The starting design was an antibody Fv modelled against a helical face of a toxin from Pseudomonadota.

Target: MAFRLSLAARQDIVDIYLHSENAFGEAQADRYLADLESTFAFLADHPFAARQRVELTPPVRIHPYRAHVIVYRLDGDDILILRLRHGREDWHPSPAGS

Starting design: VH: EVQLLESGGGLEQPGGSLRLSCVVSGFAIGYSRMNWVRQAPGKGLEWVAIIKANTDKSYHADSVKGRFTISRDDSKNTLFLQMNNLRAEDTAVYYCTTRRFSITDFLKSFWGQGTLVTVSS VL: DIVMTQSPLSLPVSPGEPASISCRSTQSLENSGGTSLDWYLQKPGQSPQLLIYLGTLRASGVPDRFSGSGSGTYFTLKISRVEAEDFGVYYCVQRLQDPYTFGQGTKLEIK

Binder residues carry H: (heavy) or L: (light), and unprefixed residues are the target's. Numbering is sequential along each chain.

H:Arg33, H:Arg99 and L:Arg95 formed salt bridges with Glu26, and H:Arg99 also reached Asp30. From CDR-H3, H:Phe101 lay against Ile13, Val14 and Leu33, and H:Phe106 against Leu33, Glu37 and Phe40. All structures and changes in binding described here were computed, not measured.

## Step 1: L:Asn31Tyr

Predicted binding after L:Asn31Tyr was much weaker. The CDR-L1 asparagine had only grazed Ala27, yet with tyrosine the binder could not be placed reliably. The site may lack room for a ring.

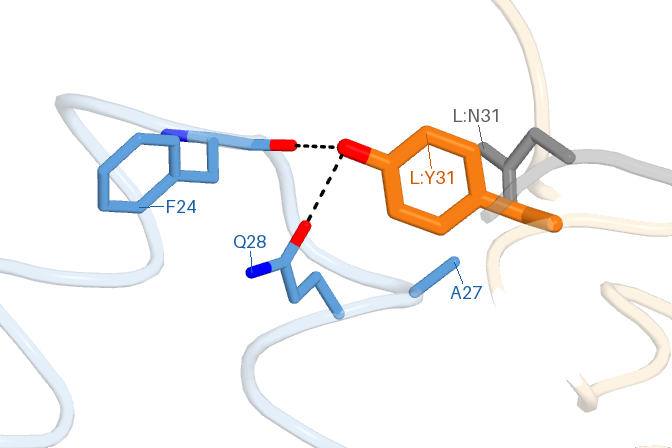
L:Asn31Tyr, with the old side chain gray, the new one orange, and target residues Phe24, Ala27 and Gln28 blue. Here and below, any dashes link polar atoms that lie close in one sampled model; only those that persist from model to model count as bonds in the text.

## Step 2: H:Thr104Glu, L:Thr35Ile, L:Ser36Ala

This variant was expected to bind on par with the incumbent, the best design so far, which therefore stayed. Positions H:104 and L:35 made no lasting contact before or after, and L:36 still brushed Ala27. H:Arg33 lost its packing against Glu26.

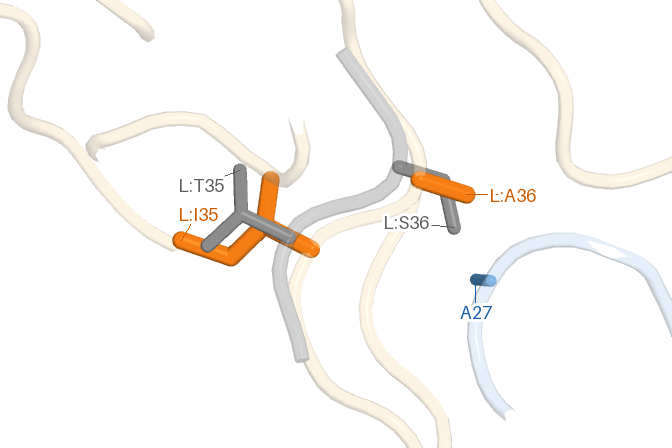
L:Ser36Ala and L:Thr35Ile, shown with Ala27.

## Step 3: H:Arg99Lys, L:Gly33Asp, L:Arg95Val

These mutations merited a look because they greatly impaired modelled binding. Both arginines had bridged to Glu26, and no dependable pose remained. Valine removed a positive charge and aspartate added a negative one, plausibly a poor match for an acidic patch, though their effects could not be separated.

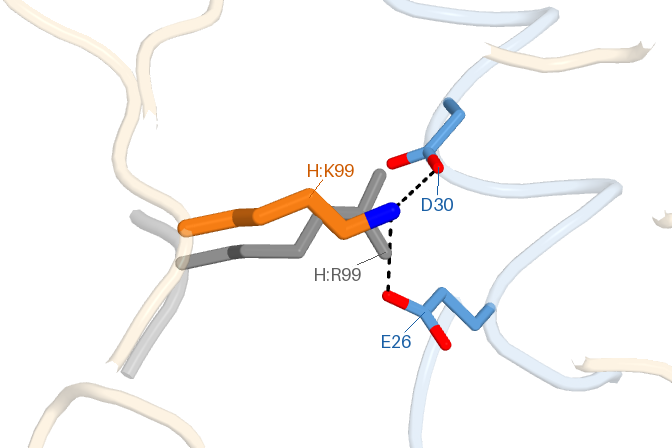
H:Arg99Lys with Glu26 and Asp30.

## Step 4: H:Phe106Leu, L:Asn31Ser, L:Tyr53Asn

With these mutations, predicted association seemed to hold. H:Leu106 kept Leu33 and Glu37 but no longer reached Phe40, and L:Ser31 lost the light touch on Ala27. Framework position L:53 traded packing against Asp30 for a hydrogen bond to it. None was carried forward.

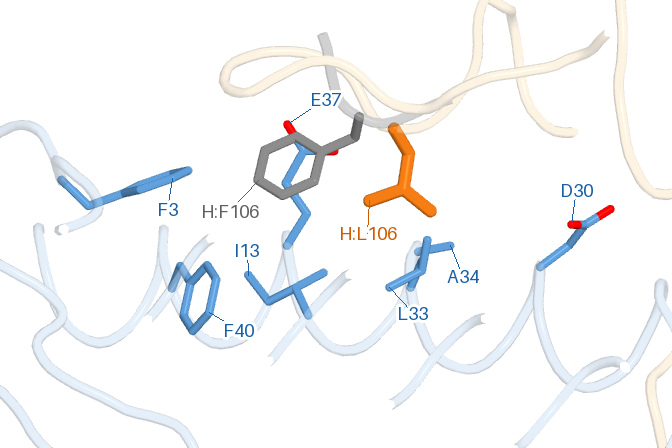
H:Phe106Leu among Phe3, Leu33, Glu37 and Phe40.

## Step 5: L:Gly33Ser, L:Ser36Ala, L:Leu54Val

As for this trio, the binder was predicted to hold the target far more loosely. L:Leu54 in CDR-L2 had rested against Ala27, Asp30 and Arg31, and L:Gly33 had skimmed the same helix. The variant had no clear placement. Since L:Ser36Ala was tolerated in step 2, suspicion fell on the other two.

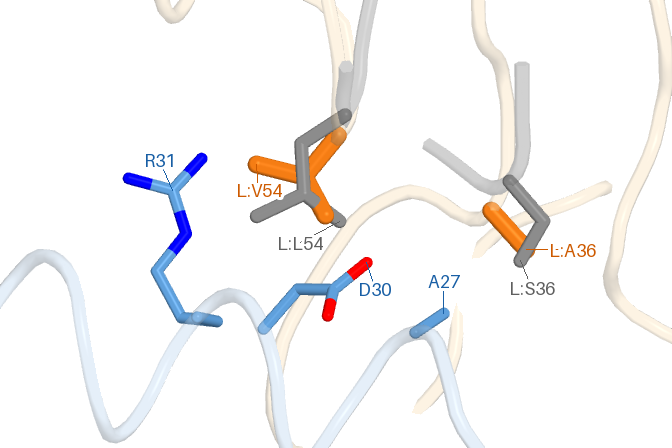
L:Leu54Val and L:Ser36Ala with Ala27, Asp30 and Arg31.

## Step 6: H:Arg99Gly, H:Phe106Tyr, L:Leu54Gln

The takeaway for this set was that computed binding deteriorated sharply. Glycine removed the side chain bridging Glu26 and Asp30, while tyrosine and glutamine brought polar groups to two packing positions. Any of these could explain why no convincing pose emerged.

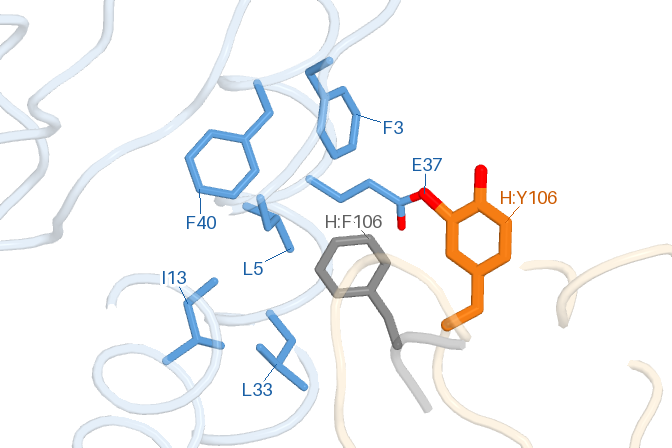
H:Phe106Tyr among Phe3, Leu33, Glu37 and Phe40.

## Step 7: L:Arg95Leu

Modelled binding after L:Arg95Leu was far weaker. The CDR-L3 arginine had paired with Glu26, which leucine cannot do, and the pose became uncertain. This single mutation suggested that the charge mattered, consistent with the valine in step 3.

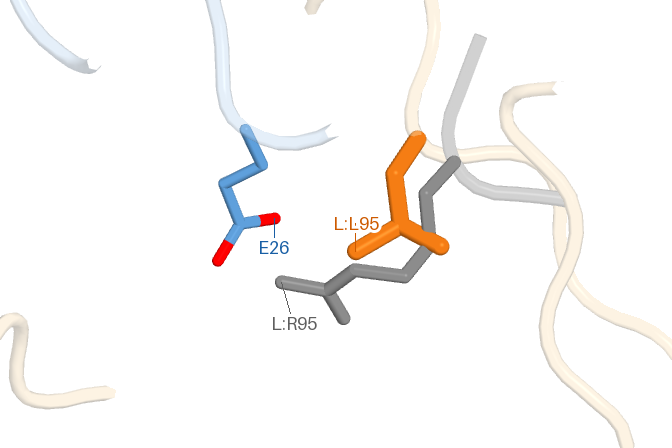
L:Arg95Leu with Glu26.

## Step 8: H:Ile103Ala, L:Ser32Arg, L:Tyr53Asn

For this variant, expected binding was level with the incumbent's. H:Ala103 still leaned on Arg10, L:Arg32 gave up serine's hydrogen bond to Gln28, and L:Asn53 again bonded to Asp30. Elsewhere, H:Phe101 gained Leu5 and L:Arg95 a salt bridge to Asp30. Gains and losses may have cancelled, and the incumbent stayed.

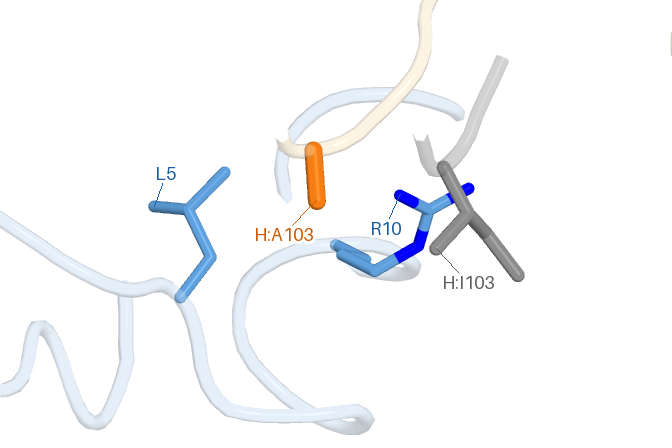
H:Ile103Ala with Leu5 and Arg10.

## Step 9: L:Gly33Pro

L:Gly33Pro was worth a look because it impaired predicted binding. The glycine had lightly touched Ala27, Gln28 and Arg31, and proline left no trustworthy pose. The aspartate and serine variants had also fared badly, albeit alongside other mutations, so CDR-L1 may need glycine's smallness or flexibility here.

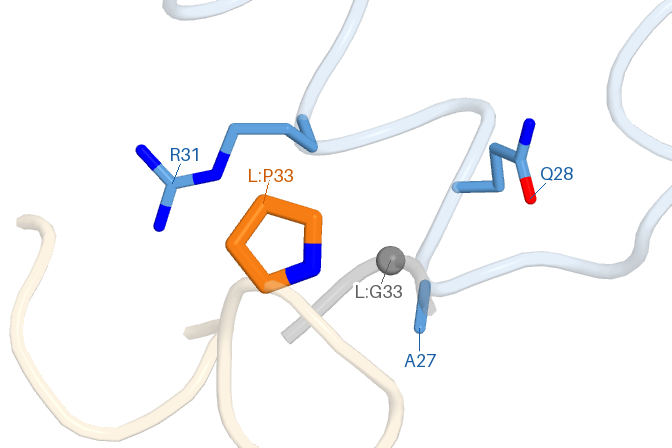
L:Gly33Pro laid onto the incumbent's pose, with Ala27, Gln28 and Arg31.

## Step 10: H:Lys52Glu

With H:Lys52Glu, modelled association seemed to deteriorate. The CDR-H2 lysine had merely brushed Asn22, and the variant could not be placed with confidence, so contacts did not explain the result. Reversing the charge might have disfavored approach to this acidic face.

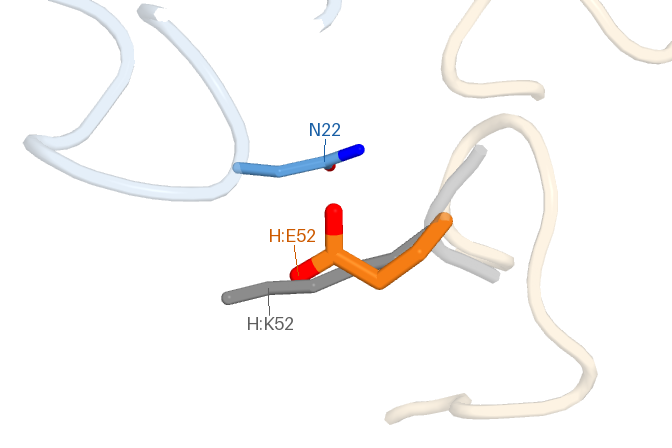
H:Lys52Glu with Asn22.

## Step 11: H:Ala53Asn

As for H:Ala53Asn, it was predicted to bind much like the incumbent. Alanine's faint contacts with Leu18 and Asn22 gave way to a hydrogen bond with Glu21, but H:Arg99 lost its bridge to Glu26, perhaps offsetting the gain. The mutation was not kept.

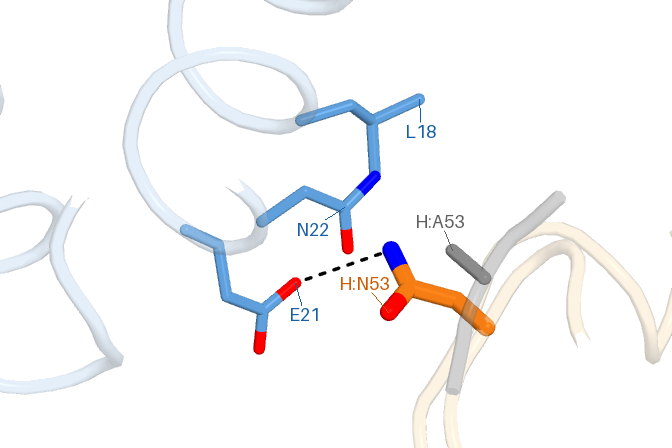
H:Ala53Asn with Leu18, Glu21 and Asn22.

## Step 12: L:Leu54Tyr

The takeaway for L:Leu54Tyr was that predicted binding worsened. Leucine had fitted against Ala27, Asp30 and Arg31, whereas tyrosine yielded no settled pose. Together with the valine and glutamine variants, this suggested a preference for leucine's shape and nonpolar character.

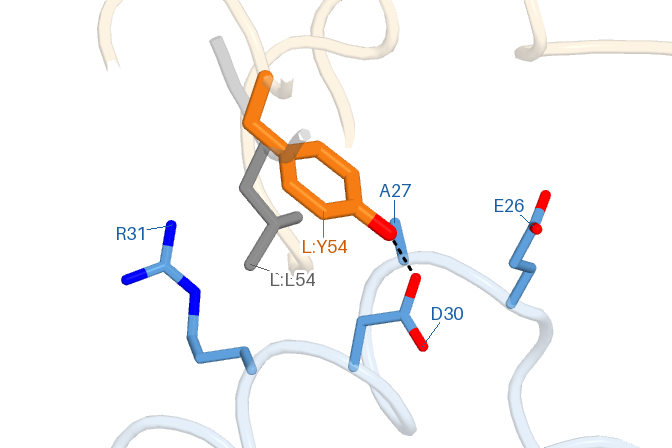
L:Leu54Tyr with Glu26, Ala27, Asp30 and Arg31.

## Step 13: H:Arg33Lys

Computed binding after H:Arg33Lys was about the same. The CDR-H1 arginine had lain against Glu21 and Glu26, bridging to the latter, while lysine formed salt bridges with both. Either positive side chain apparently served, and the starting design remained the incumbent.

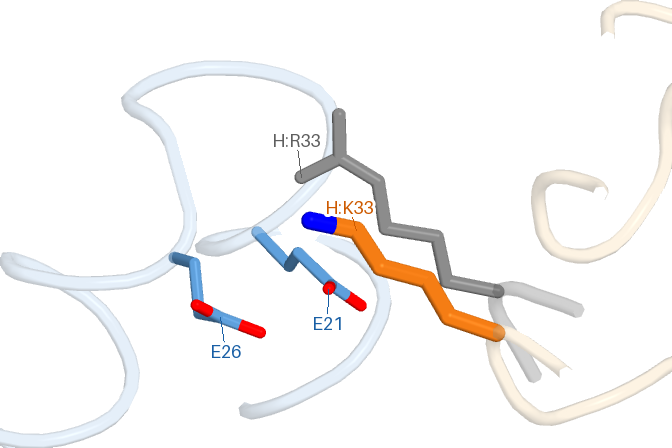
H:Arg33Lys with Glu21 and Glu26.

## Step 14: L:Gly34Val

The L:Gly34Val variant was expected to bind far more strongly than the incumbent, and replaced it. Glycine had made no lasting contact, but valine nestled against Ala27, Gln28 and Arg31, probably filling vacant space between CDR-L1 and the helix. L:Asn31 gained a backbone hydrogen bond to Gln28, L:Arg95 met Ala27 and H:Ile103 met Leu33, although L:Tyr53 lost its packing against Asp30.

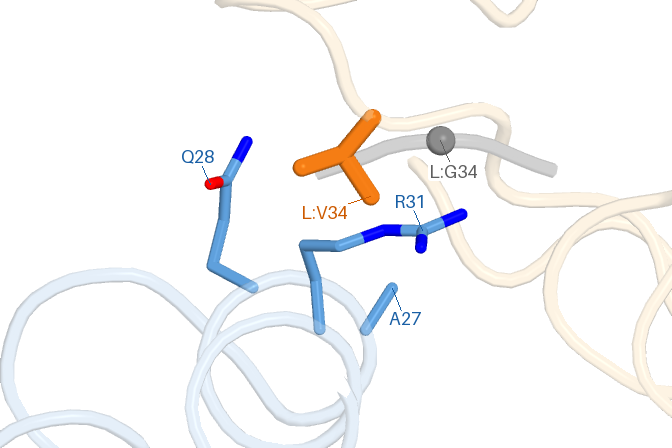
L:Gly34Val with Ala27, Gln28 and Arg31.

## Step 15: H:Thr104Glu, L:Asp98Tyr, L:Tyr100Lys

These mutations deserved a look because they improved predicted binding over the new incumbent, and all were kept. L:Lys100 replaced tyrosine's hydrogen bond to Glu26 with a salt bridge, and L:Tyr98 grazed Glu26 where aspartate had made no stable contact. H:Glu104 lost threonine's contact with Phe3. Elsewhere, H:Tyr31 gained Val14 and H:Arg33 gained Tyr17 and Glu21, while H:Ile103 released Leu5, Leu33 and Leu36. A more positive CDR-L3 plausibly suited Glu26, but no mutation was tested alone.

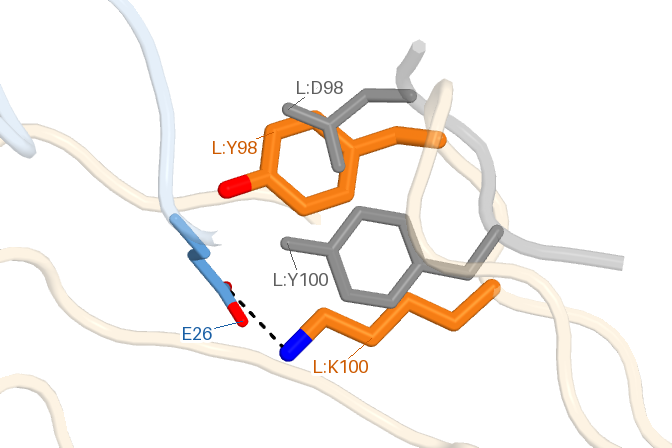
L:Tyr100Lys and L:Asp98Tyr with Glu26.

## What the predictions favored

The best design carried L:Gly34Val, H:Thr104Glu, L:Asp98Tyr and L:Tyr100Lys. It was predicted to bind far better than the start, with a confidently modelled interface.

Final design: VH: EVQLLESGGGLEQPGGSLRLSCVVSGFAIGYSRMNWVRQAPGKGLEWVAIIKANTDKSYHADSVKGRFTISRDDSKNTLFLQMNNLRAEDTAVYYCTTRRFSIEDFLKSFWGQGTLVTVSS VL: DIVMTQSPLSLPVSPGEPASISCRSTQSLENSGVTSLDWYLQKPGQSPQLLIYLGTLRASGVPDRFSGSGSGTYFTLKISRVEAEDFGVYYCVQRLQYPKTFGQGTKLEIK

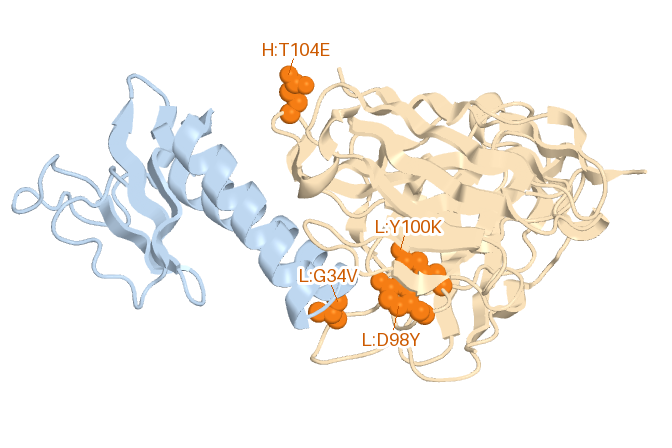
The final complex, with the target pale blue, the binder pale orange and the mutated side chains as orange spheres.

The predictions favored positive side chains around Glu21, Glu26 and Asp30: arginine or lysine at H:33, arginine at H:99 and L:95, and, as part of a combination, lysine at L:100. Against Ala27 and Arg31 they favored aliphatic packing, from leucine at L:54 and valine at L:34. H:Phe101, H:Phe106 and H:Leu107 covered the hydrophobic surface around Leu33, and smaller nonpolar residues at H:103 and H:106 were tolerated within combinations.

They argued against removing the charge at L:95, reversing it at H:52, placing tyrosine at L:31 or L:54, and replacing the glycine at L:33.